# Changing an antibody Fv against a Thermoactinomyces RelE/RelB antitoxin

The target was the antitoxin of a RelE/RelB toxin-antitoxin system from Thermoactinomyces.

Target sequence: MQALLATEVRRNWSSVFDSVVRQKPQPIRKNRDHAWLINDQQLKDVLSRYRFTLKYEVDETGAYCGYLEEIDIVCDAPNLKELKKEVACDLIEYAKEYMEDFQLYYVAPNRKKHFPYVLHVLNQNNIQEVAALLDAEMEGA

Starting Fv, with each chain numbered sequentially: VH: EVQLVESGGGLIQPGGSLRLSCVVSGFEFSKYFFSWIRQAPGKGLEWVSVIFFKGWTRYADSVKGRFTISRDSSQNTLYLQMNSLRAEDTAVYYCARLRRRFDAWGQGTLVTVSS VL: DIQMTQSPSPLSASVGDRVTITCQASQDDLGIYNWYQQKPGKAPKLLIHDIFKLRAGVPSRFSGSGSGTDFTFTISSLQPEDIATYYCQQLNPMTNTFGGGTKVEIK

In silico complex, binder last:
Amino acid sequence: MQALLATEVRRNWSSVFDSVVRQKPQPIRKNRDHAWLINDQQLKDVLSRYRFTLKYEVDETGAYCGYLEEIDIVCDAPNLKELKKEVACDLIEYAKEYMEDFQLYYVAPNRKKHFPYVLHVLNQNNIQEVAALLDAEMEGA
Amino acid sequence: EVQLVESGGGLIQPGGSLRLSCVVSGFEFSKYFFSWIRQAPGKGLEWVSVIFFKGWTRYADSVKGRFTISRDSSQNTLYLQMNSLRAEDTAVYYCARLRRRFDAWGQGTLVTVSS
Amino acid sequence: DIQMTQSPSPLSASVGDRVTITCQASQDDLGIYNWYQQKPGKAPKLLIHDIFKLRAGVPSRFSGSGSGTDFTFTISSLQPEDIATYYCQQLNPMTNTFGGGTKVEIK
Repeated sequence: MQALLATEVRRNWSSVFDSVVRQKPQPIRKNRDHAWLINDQQLKDVLSRYRFTLKYEVDETGAYCGYLEEIDIVCDAPNLKELKKEVACDLIEYAKEYMEDFQLYYVAPNRKKHFPYVLHVLNQNNIQEVAALLDAEMEGA
Repeated sequence: EVQLVESGGGLIQPGGSLRLSCVVSGFEFSKYFFSWIRQAPGKGLEWVSVIFFKGWTRYADSVKGRFTISRDSSQNTLYLQMNSLRAEDTAVYYCARLRRRFDAWGQGTLVTVSS
Repeated sequence: DIQMTQSPSPLSASVGDRVTITCQASQDDLGIYNWYQQKPGKAPKLLIHDIFKLRAGVPSRFSGSGSGTDFTFTISSLQPEDIATYYCQQLNPMTNTFGGGTKVEIK
């Protein structure tokens, strides 16, 4: 796909933006640097497989404890629904921290692989949508 | 101001029991896990136990079955019940709040187990 | 069970020296790695969380780095007030392990 020069994008911004929204992604270049414009729905489609595995246990009092396999988050709650909400809250907090210090997180090898998950979390509209990314599995079942 | 204050340490004979308390203030108690961490004289830090938001607990193997961590949200207080104490349990015991890191600690309370 | 091997212990250096402390985890379980400072008679104090993120108010001469099983804590220019014991920590959802500590002393 042919990249547009950054000056052409600036000169024709409205046309380029409308094309990206309604049609297809657009690569852009400035000297040897490359970037992409992509609309929200196509980004969601690219990120759709970045879901979480929530492993959990239930103790003798009926309390739930769970953790994610993909990102280092652990919580407990009185039931599975509340456990998912607590994990979703922590995921959103982590994703915001990741983006605030992006250059430190993204270059770290054990944190770089979190990026598509972080972006997928931030692309959700509310906590319920983030909770829907969690696939719960009882340990030992 | 975030504060954690331990109490209940002292001298006890082997086989005895003690209950440590940690009173917290300056933050929302329900938003954190809590741990006890201990340090024997001249030694490094050793994690002892953790309690989650709603009372889920984990213990170091060295104390499992003898120590019980608990929390009372109405009094903003964390407890460590220590039974069947041994000489190797002699340490300063710290409480610390936990959310991915121990960012606030108490000053510690000394437990000495000796004849 | 994760073992954290911390070195050197102890360490002597002069004021102004670059000090490097390393920590090695026995396996790569993608946990959270933190660094603590403990001055004599005081409780430990968090300096660095999640490998490289300085806690607010921590001087910029402190830094952290690493990946996989190997993690490094650096003081770029040692100051007299940096005399302390430093601990690394691995935090995984179900485990919590401290390194053995590194006592930093002035020559």

All structures and binding effects described here were computed, not measured.

## Trial 1: heavy-chain W56R + R58N and light-chain M94A

With these three changes, predicted affinity was far lower than for the starting design. Heavy-chain Trp56, in CDR-H2, had lain against the target's Glu57, Val58, Asp59, Ala63, Cys65 and Asp76. Heavy-chain Arg58 had grazed target Glu57, and light-chain Met94, in CDR-L3, had rested on target Tyr67. The variant could not be placed reliably, so the responsible change remained unknown.

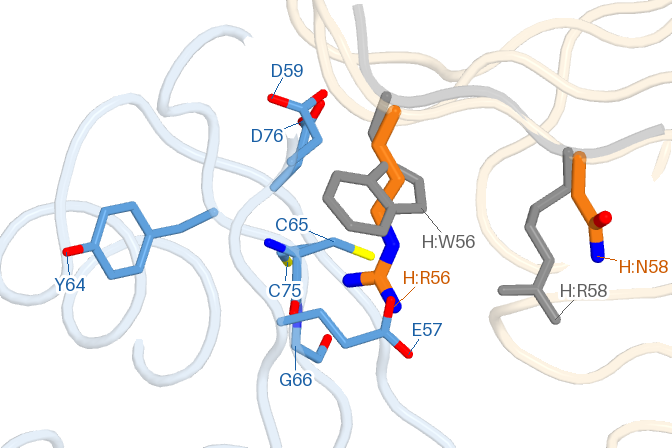
Heavy-chain W56R + R58N laid onto the earlier pose near target Glu57, Cys65 and Asp76, with old side chains gray, new ones orange and target residues blue. Here and below, any dashes link polar atoms that lie close in one sampled model; the text counts only contacts that most of the models share.

## Trial 2: heavy-chain F53T

Predicted binding was stronger with F53T, which became the working design. Heavy-chain Phe53, in CDR-H2, had held the target's Asp76 only through its backbone. Threonine kept that hydrogen bond and added one from its side chain. A small hydroxyl donor probably suited the carboxylate better than a phenyl ring did.

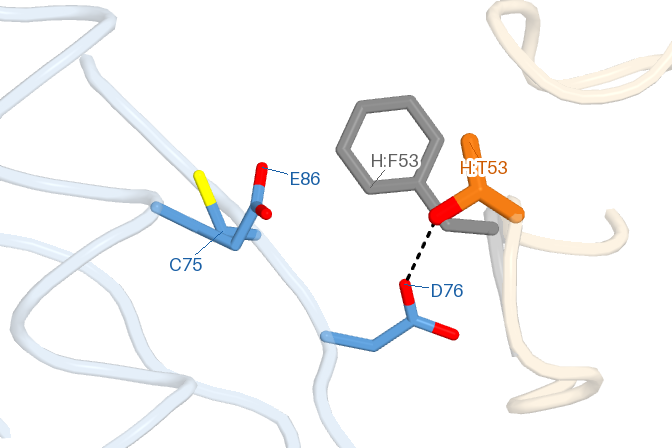
Heavy-chain F53T with target Cys75, Asp76 and Glu86.

## Trial 3: heavy-chain G55K and light-chain G31F + I51V

This combination ranked far lower than the working design. Both glycines had made backbone hydrogen bonds, heavy-chain Gly55 to target Asp76 and light-chain Gly31 to target Arg111, while light-chain Ile51 had only brushed target Asn110. No dependable pose emerged. Glycine allows backbone shapes that other residues resist, so either loop may have been distorted.

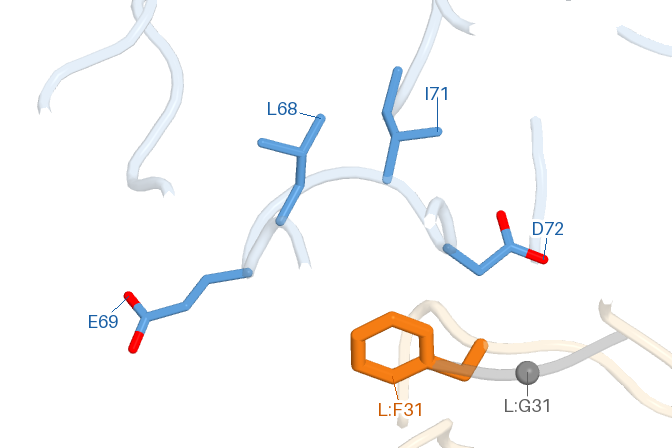
Light-chain G31F with target Leu68, Glu69, Ile71 and Asp72.

## Trial 4: heavy-chain W56G + T57S and light-chain L30W

Predicted affinity increased greatly, and all three changes entered the working design. Light-chain Leu30, in CDR-L1, had scarcely reached the target's Glu69 and Asp72. Tryptophan there packed against target Tyr67, Ile71, Asp72, Ile73 and Val74 and hydrogen-bonded to the backbone of Leu68 and Ile71. Its broad ring and polar NH seemed well matched to a patch offering both nonpolar surface and accessible backbone.

On the heavy chain, Gly56 gave up the old tryptophan's packing but kept the backbone bond to target Asp76, and Ser57 lightly touched target Asp59 and Cys65. Heavy-chain Arg58 gained a salt bridge with target Glu57, while heavy-chain Thr53 lost its backbone bond to Asp76. Light-chain Trp30 was a plausible source of the gain, but none of the changes was tested alone.

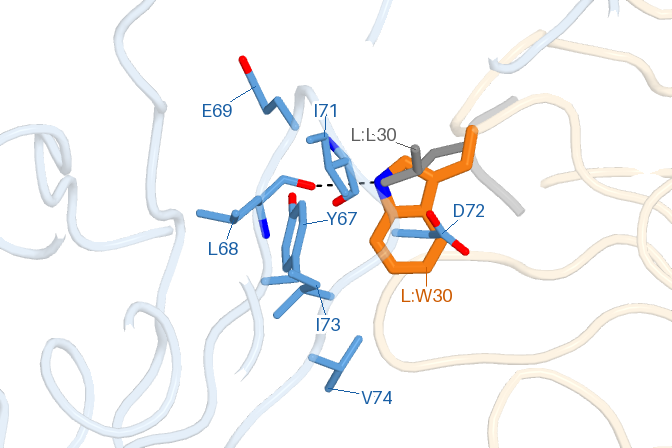
Light-chain L30W with target Tyr67, Leu68 and Ile71 through Val74.

## Trial 5: heavy-chain F52R and light-chain G31T

The modelled interaction got much weaker with this pair. Heavy-chain Phe52, in CDR-H2, had packed against the target's Cys65, Val74 and Asp76, and the backbone of light-chain Gly31 had bonded to target Asn110. The variant's position was uncertain. Arginine may have fitted the partly nonpolar patch poorly, or branched threonine may have strained CDR-L1.

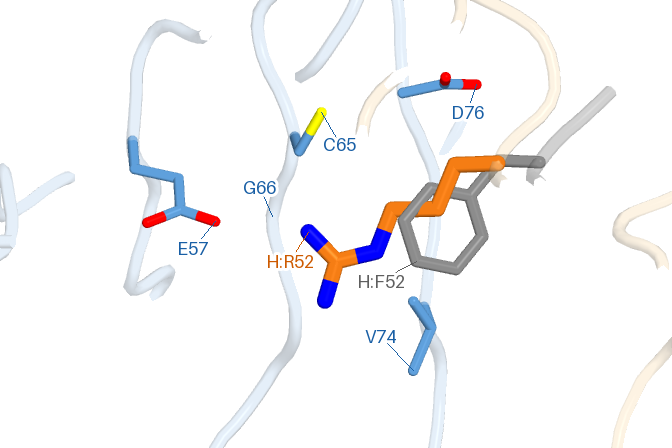
Heavy-chain F52R with target Cys65, Val74 and Asp76.

## Trial 6: heavy-chain F33M + F52I and light-chain M94Y

Predicted binding was far weaker after these changes. All three original residues had touched the target's Val74: heavy-chain Phe33 from CDR-H1, heavy-chain Phe52 from CDR-H2 and light-chain Met94 from CDR-L3. The replacements were also largely hydrophobic, yet gave no trustworthy pose. Shape therefore seemed to matter around Val74, although no single change could be blamed.

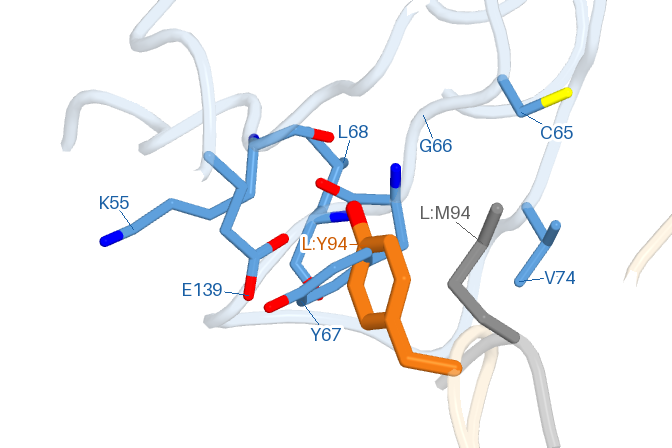
Light-chain M94Y laid onto the earlier pose, with target Cys65, Tyr67 and Val74.

## Trial 7: heavy-chain K54H and light-chain W30N + G31N

These changes left predicted affinity much lower. Heavy-chain His54 gained hydrogen bonds to target Asp76 but lacked the lysine's salt bridge with target Glu86. Light-chain Asn30 bonded to the target's His114 and Glu70 backbone, abandoning the tryptophan's packing across Tyr67 and Ile71 through Val74. At light-chain position 31, the backbone bond moved from target Asn110 to Arg111.

Heavy-chain Arg100 also lost its hold on target Asp72. The new polar contacts apparently could not make up for these combined losses.

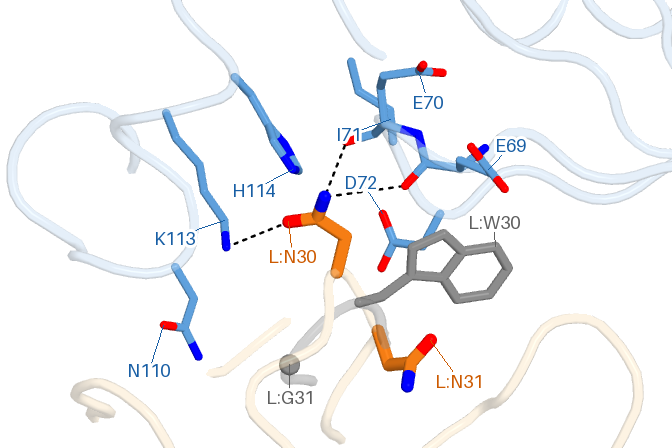
Light-chain W30N + G31N with target Glu70, Asp72, Asn110 and His114.

## Trial 8: heavy-chain R100E and light-chain P93L

The pair ranked far lower. Heavy-chain Arg100, in CDR-H3, had formed a salt bridge with the target's Asp72 and a hydrogen bond to its backbone, despite sitting near positively charged target Arg111. Light-chain Pro93 had leaned on target Tyr67. No convincing complex was predicted. Glutamate would be expected to repel Asp72, though losing proline's rigidity in CDR-L3 could also have hurt.

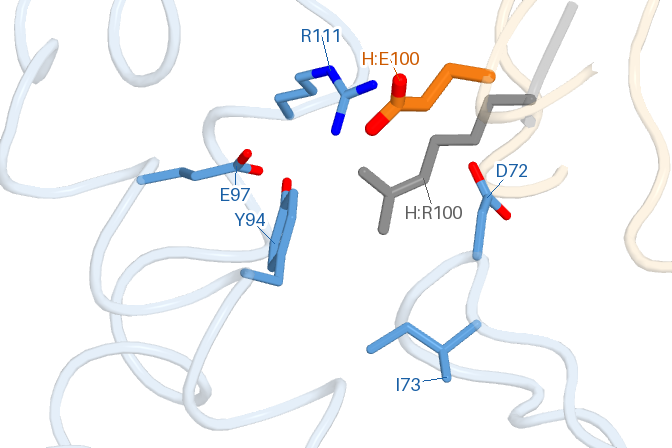
Heavy-chain R100E with target Asp72, Glu97 and Arg111.

## Trial 9: heavy-chain R58M and light-chain I32R

Predicted affinity decreased sharply with these two changes. Methionine could not replace heavy-chain Arg58's salt bridge with target Glu57. Light-chain Ile32, in CDR-L1, had packed on target Asp72, where an arginine might seem welcome, but it would have added positive charge close to heavy-chain Arg100. Without a reliable pose, both explanations stayed tentative.

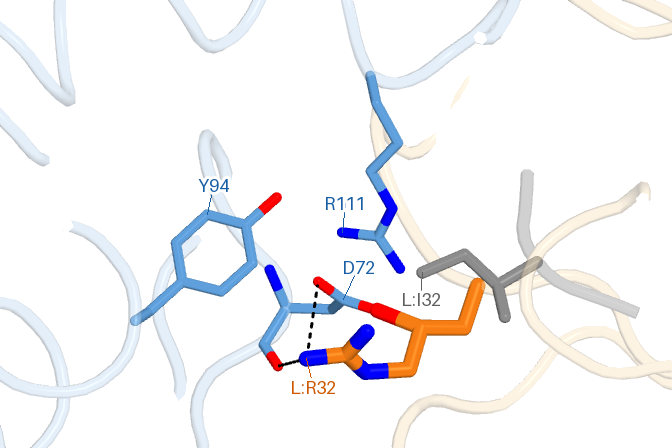
Light-chain I32R with target Asp72, Tyr94 and Arg111.

## Trial 10: heavy-chain R58Y

On its own, R58Y made the modelled interaction far weaker. It replaced the CDR-H2 partner of the target's Glu57 with a neutral ring, and the antibody no longer settled into a clear pose. Together with the asparagine and methionine variants, this suggested that heavy-chain position 58 preferred a positive charge.

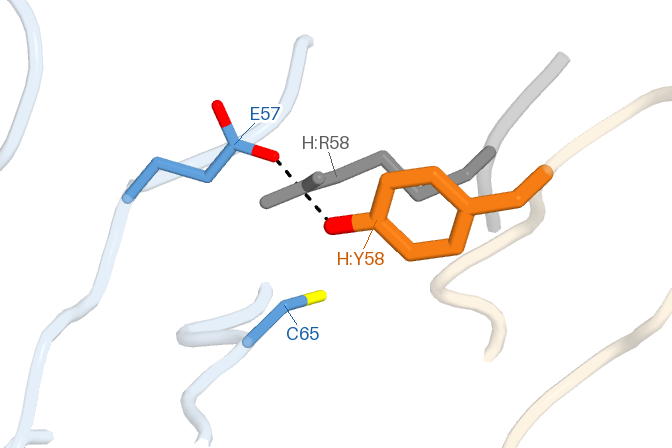
Heavy-chain R58Y with target Glu57 and Cys65.

## Trial 11: heavy-chain F33H

Predicted affinity was lower with F33H. Heavy-chain Phe33 had packed on the target's Val74, whereas histidine hydrogen-bonded to that residue's backbone. Heavy-chain Arg99 gained a salt bridge with target Glu93, but heavy-chain Arg100 lost its bond to the backbone of target Asp72. Nonpolar cover for the valine was probably worth more than the new polar contacts.

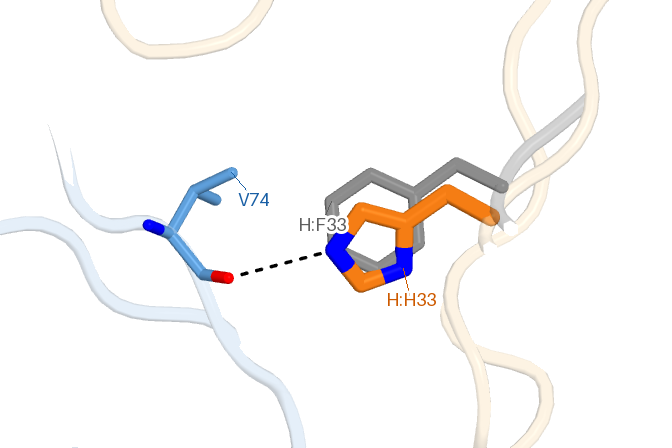
Heavy-chain F33H with target Val74.

## Trial 12: heavy-chain R58K and light-chain M94F

This pair ranked higher and was carried into the working design. Heavy-chain Lys58 preserved the salt bridge with target Glu57 and added packing on target Cys65. Light-chain Phe94 kept methionine's contacts with the target's Cys65, Tyr67 and Val74 and extended them to Glu57 and Gly66. A flat ring plausibly covered this strand surface well, since glycine leaves it open, but either change could have supplied the gain.

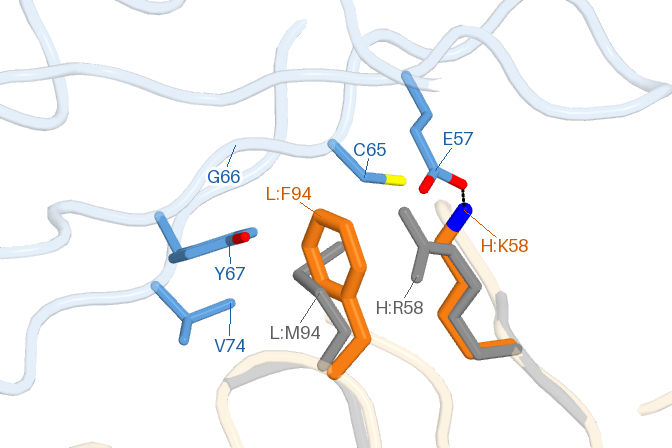
Light-chain M94F and heavy-chain R58K with target Glu57, Cys65, Gly66, Tyr67 and Val74.

## Trial 13: heavy-chain F33H

In the updated working design, F33H again made predicted binding weaker. Histidine traded packing on target Val74 for a bond to its backbone, and the two CDR-H3 arginines shifted their contacts as before. The preference for phenylalanine thus appeared to survive the changes nearby.

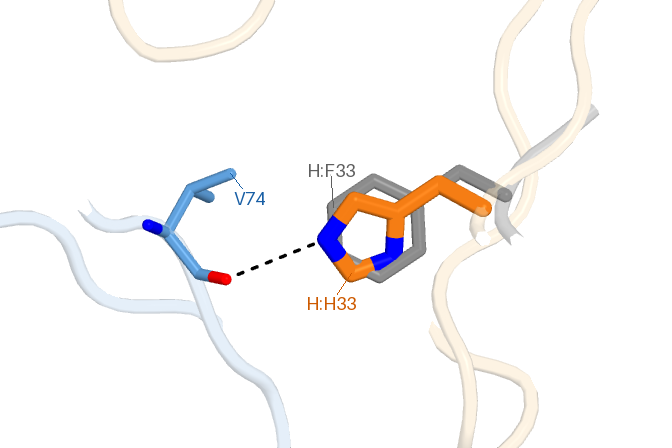
Heavy-chain F33H in the updated design, with target Val74.

## Trial 14: light-chain F94I

Predicted affinity decreased steeply with F94I alone. Light-chain Phe94 had spanned the target's Glu57, Cys65, Gly66, Tyr67 and Val74, and the isoleucine variant could not be positioned with any certainty. Both phenylalanine and the earlier methionine reach farther than isoleucine, which branches next to the backbone, so length and shape probably mattered.

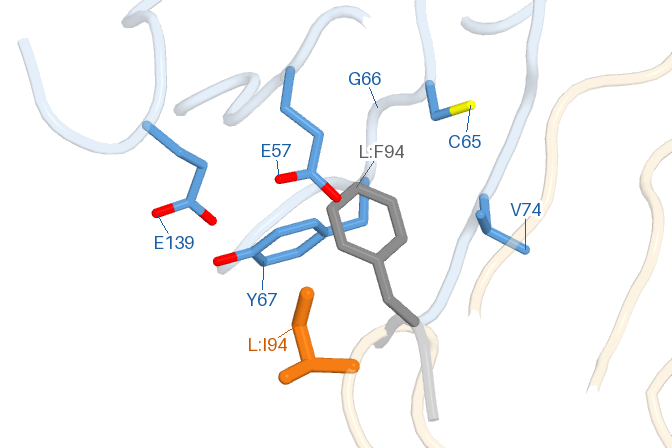
Light-chain F94I with target Glu57, Cys65, Tyr67 and Val74.

## Trial 15: heavy-chain F33H and light-chain K53R

The modelled interaction got weaker with this pair. Light-chain Lys53, in CDR-L2, had packed on target Leu104 near the like-charged Arg111. Arginine instead formed a salt bridge with target Asp101 and a hydrogen bond to Tyr105. Heavy-chain His33 again gave up packing on target Val74, as did light-chain Trp30, while heavy-chain Lys58 and Arg100 lost packing on target Cys65 and Asp72, respectively. Because F33H had been unfavorable alone, the value of K53R stayed open.

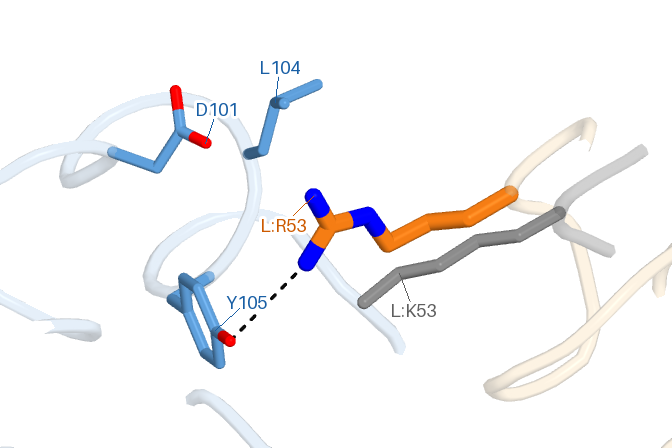
Light-chain K53R with target Asp101, Leu104 and Tyr105.

## The final design

The best design came from trial 12. It carried heavy-chain F53T + W56G + T57S + R58K and light-chain L30W + M94F. Its predicted affinity was far higher than at the start, and its interface was modelled with confidence.

Final sequence: VH: EVQLVESGGGLIQPGGSLRLSCVVSGFEFSKYFFSWIRQAPGKGLEWVSVIFTKGGSKYADSVKGRFTISRDSSQNTLYLQMNSLRAEDTAVYYCARLRRRFDAWGQGTLVTVSS VL: DIQMTQSPSPLSASVGDRVTITCQASQDDWGIYNWYQQKPGKAPKLLIHDIFKLRAGVPSRFSGSGSGTDFTFTISSLQPEDIATYYCQQLNPFTNTFGGGTKVEIK

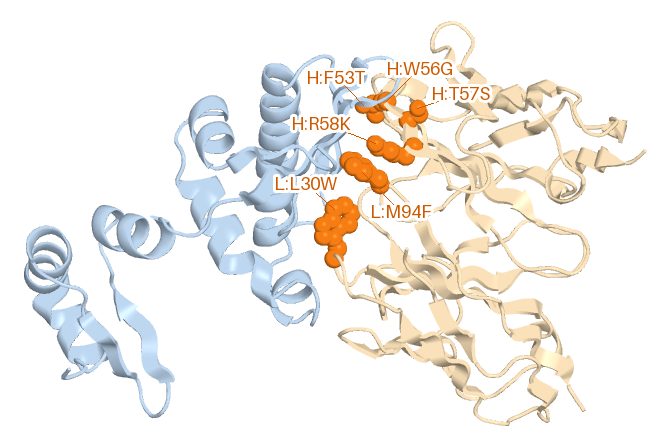
The whole final complex, with the target pale blue, the binder pale orange and side chains that differ from the start as orange spheres.

## What this target wants from a binder

The predictions favored aromatic cover over the target's Cys65, Tyr67 and Val74. Phenylalanines at heavy-chain 33 and 52 and light-chain 94 provided it, along with light-chain Trp30, which also bonded to the target's backbone.

Acidic residues around that patch favored donors and positive charges. Target Asp76 took hydrogen bonds from the side chain of heavy-chain Thr53 and the backbone of heavy-chain 54 through 56. Target Glu57 paired with lysine or arginine at heavy-chain 58, and target Asp72 with heavy-chain Arg100. Light-chain Gly31 and Asp50 held the target's Asn110 and Arg111 loop.

The clearest changes to avoid, each predicted to weaken binding on its own, were histidine at heavy-chain 33, tyrosine at heavy-chain 58 and isoleucine at light-chain 94. Replacing heavy-chain Phe52, Gly55 or Arg100, or light-chain Trp30 or Gly31, also fared poorly, though only combinations were tested. Overall, the predictions favored adding hydrogen bonds where the aromatic packing stayed intact.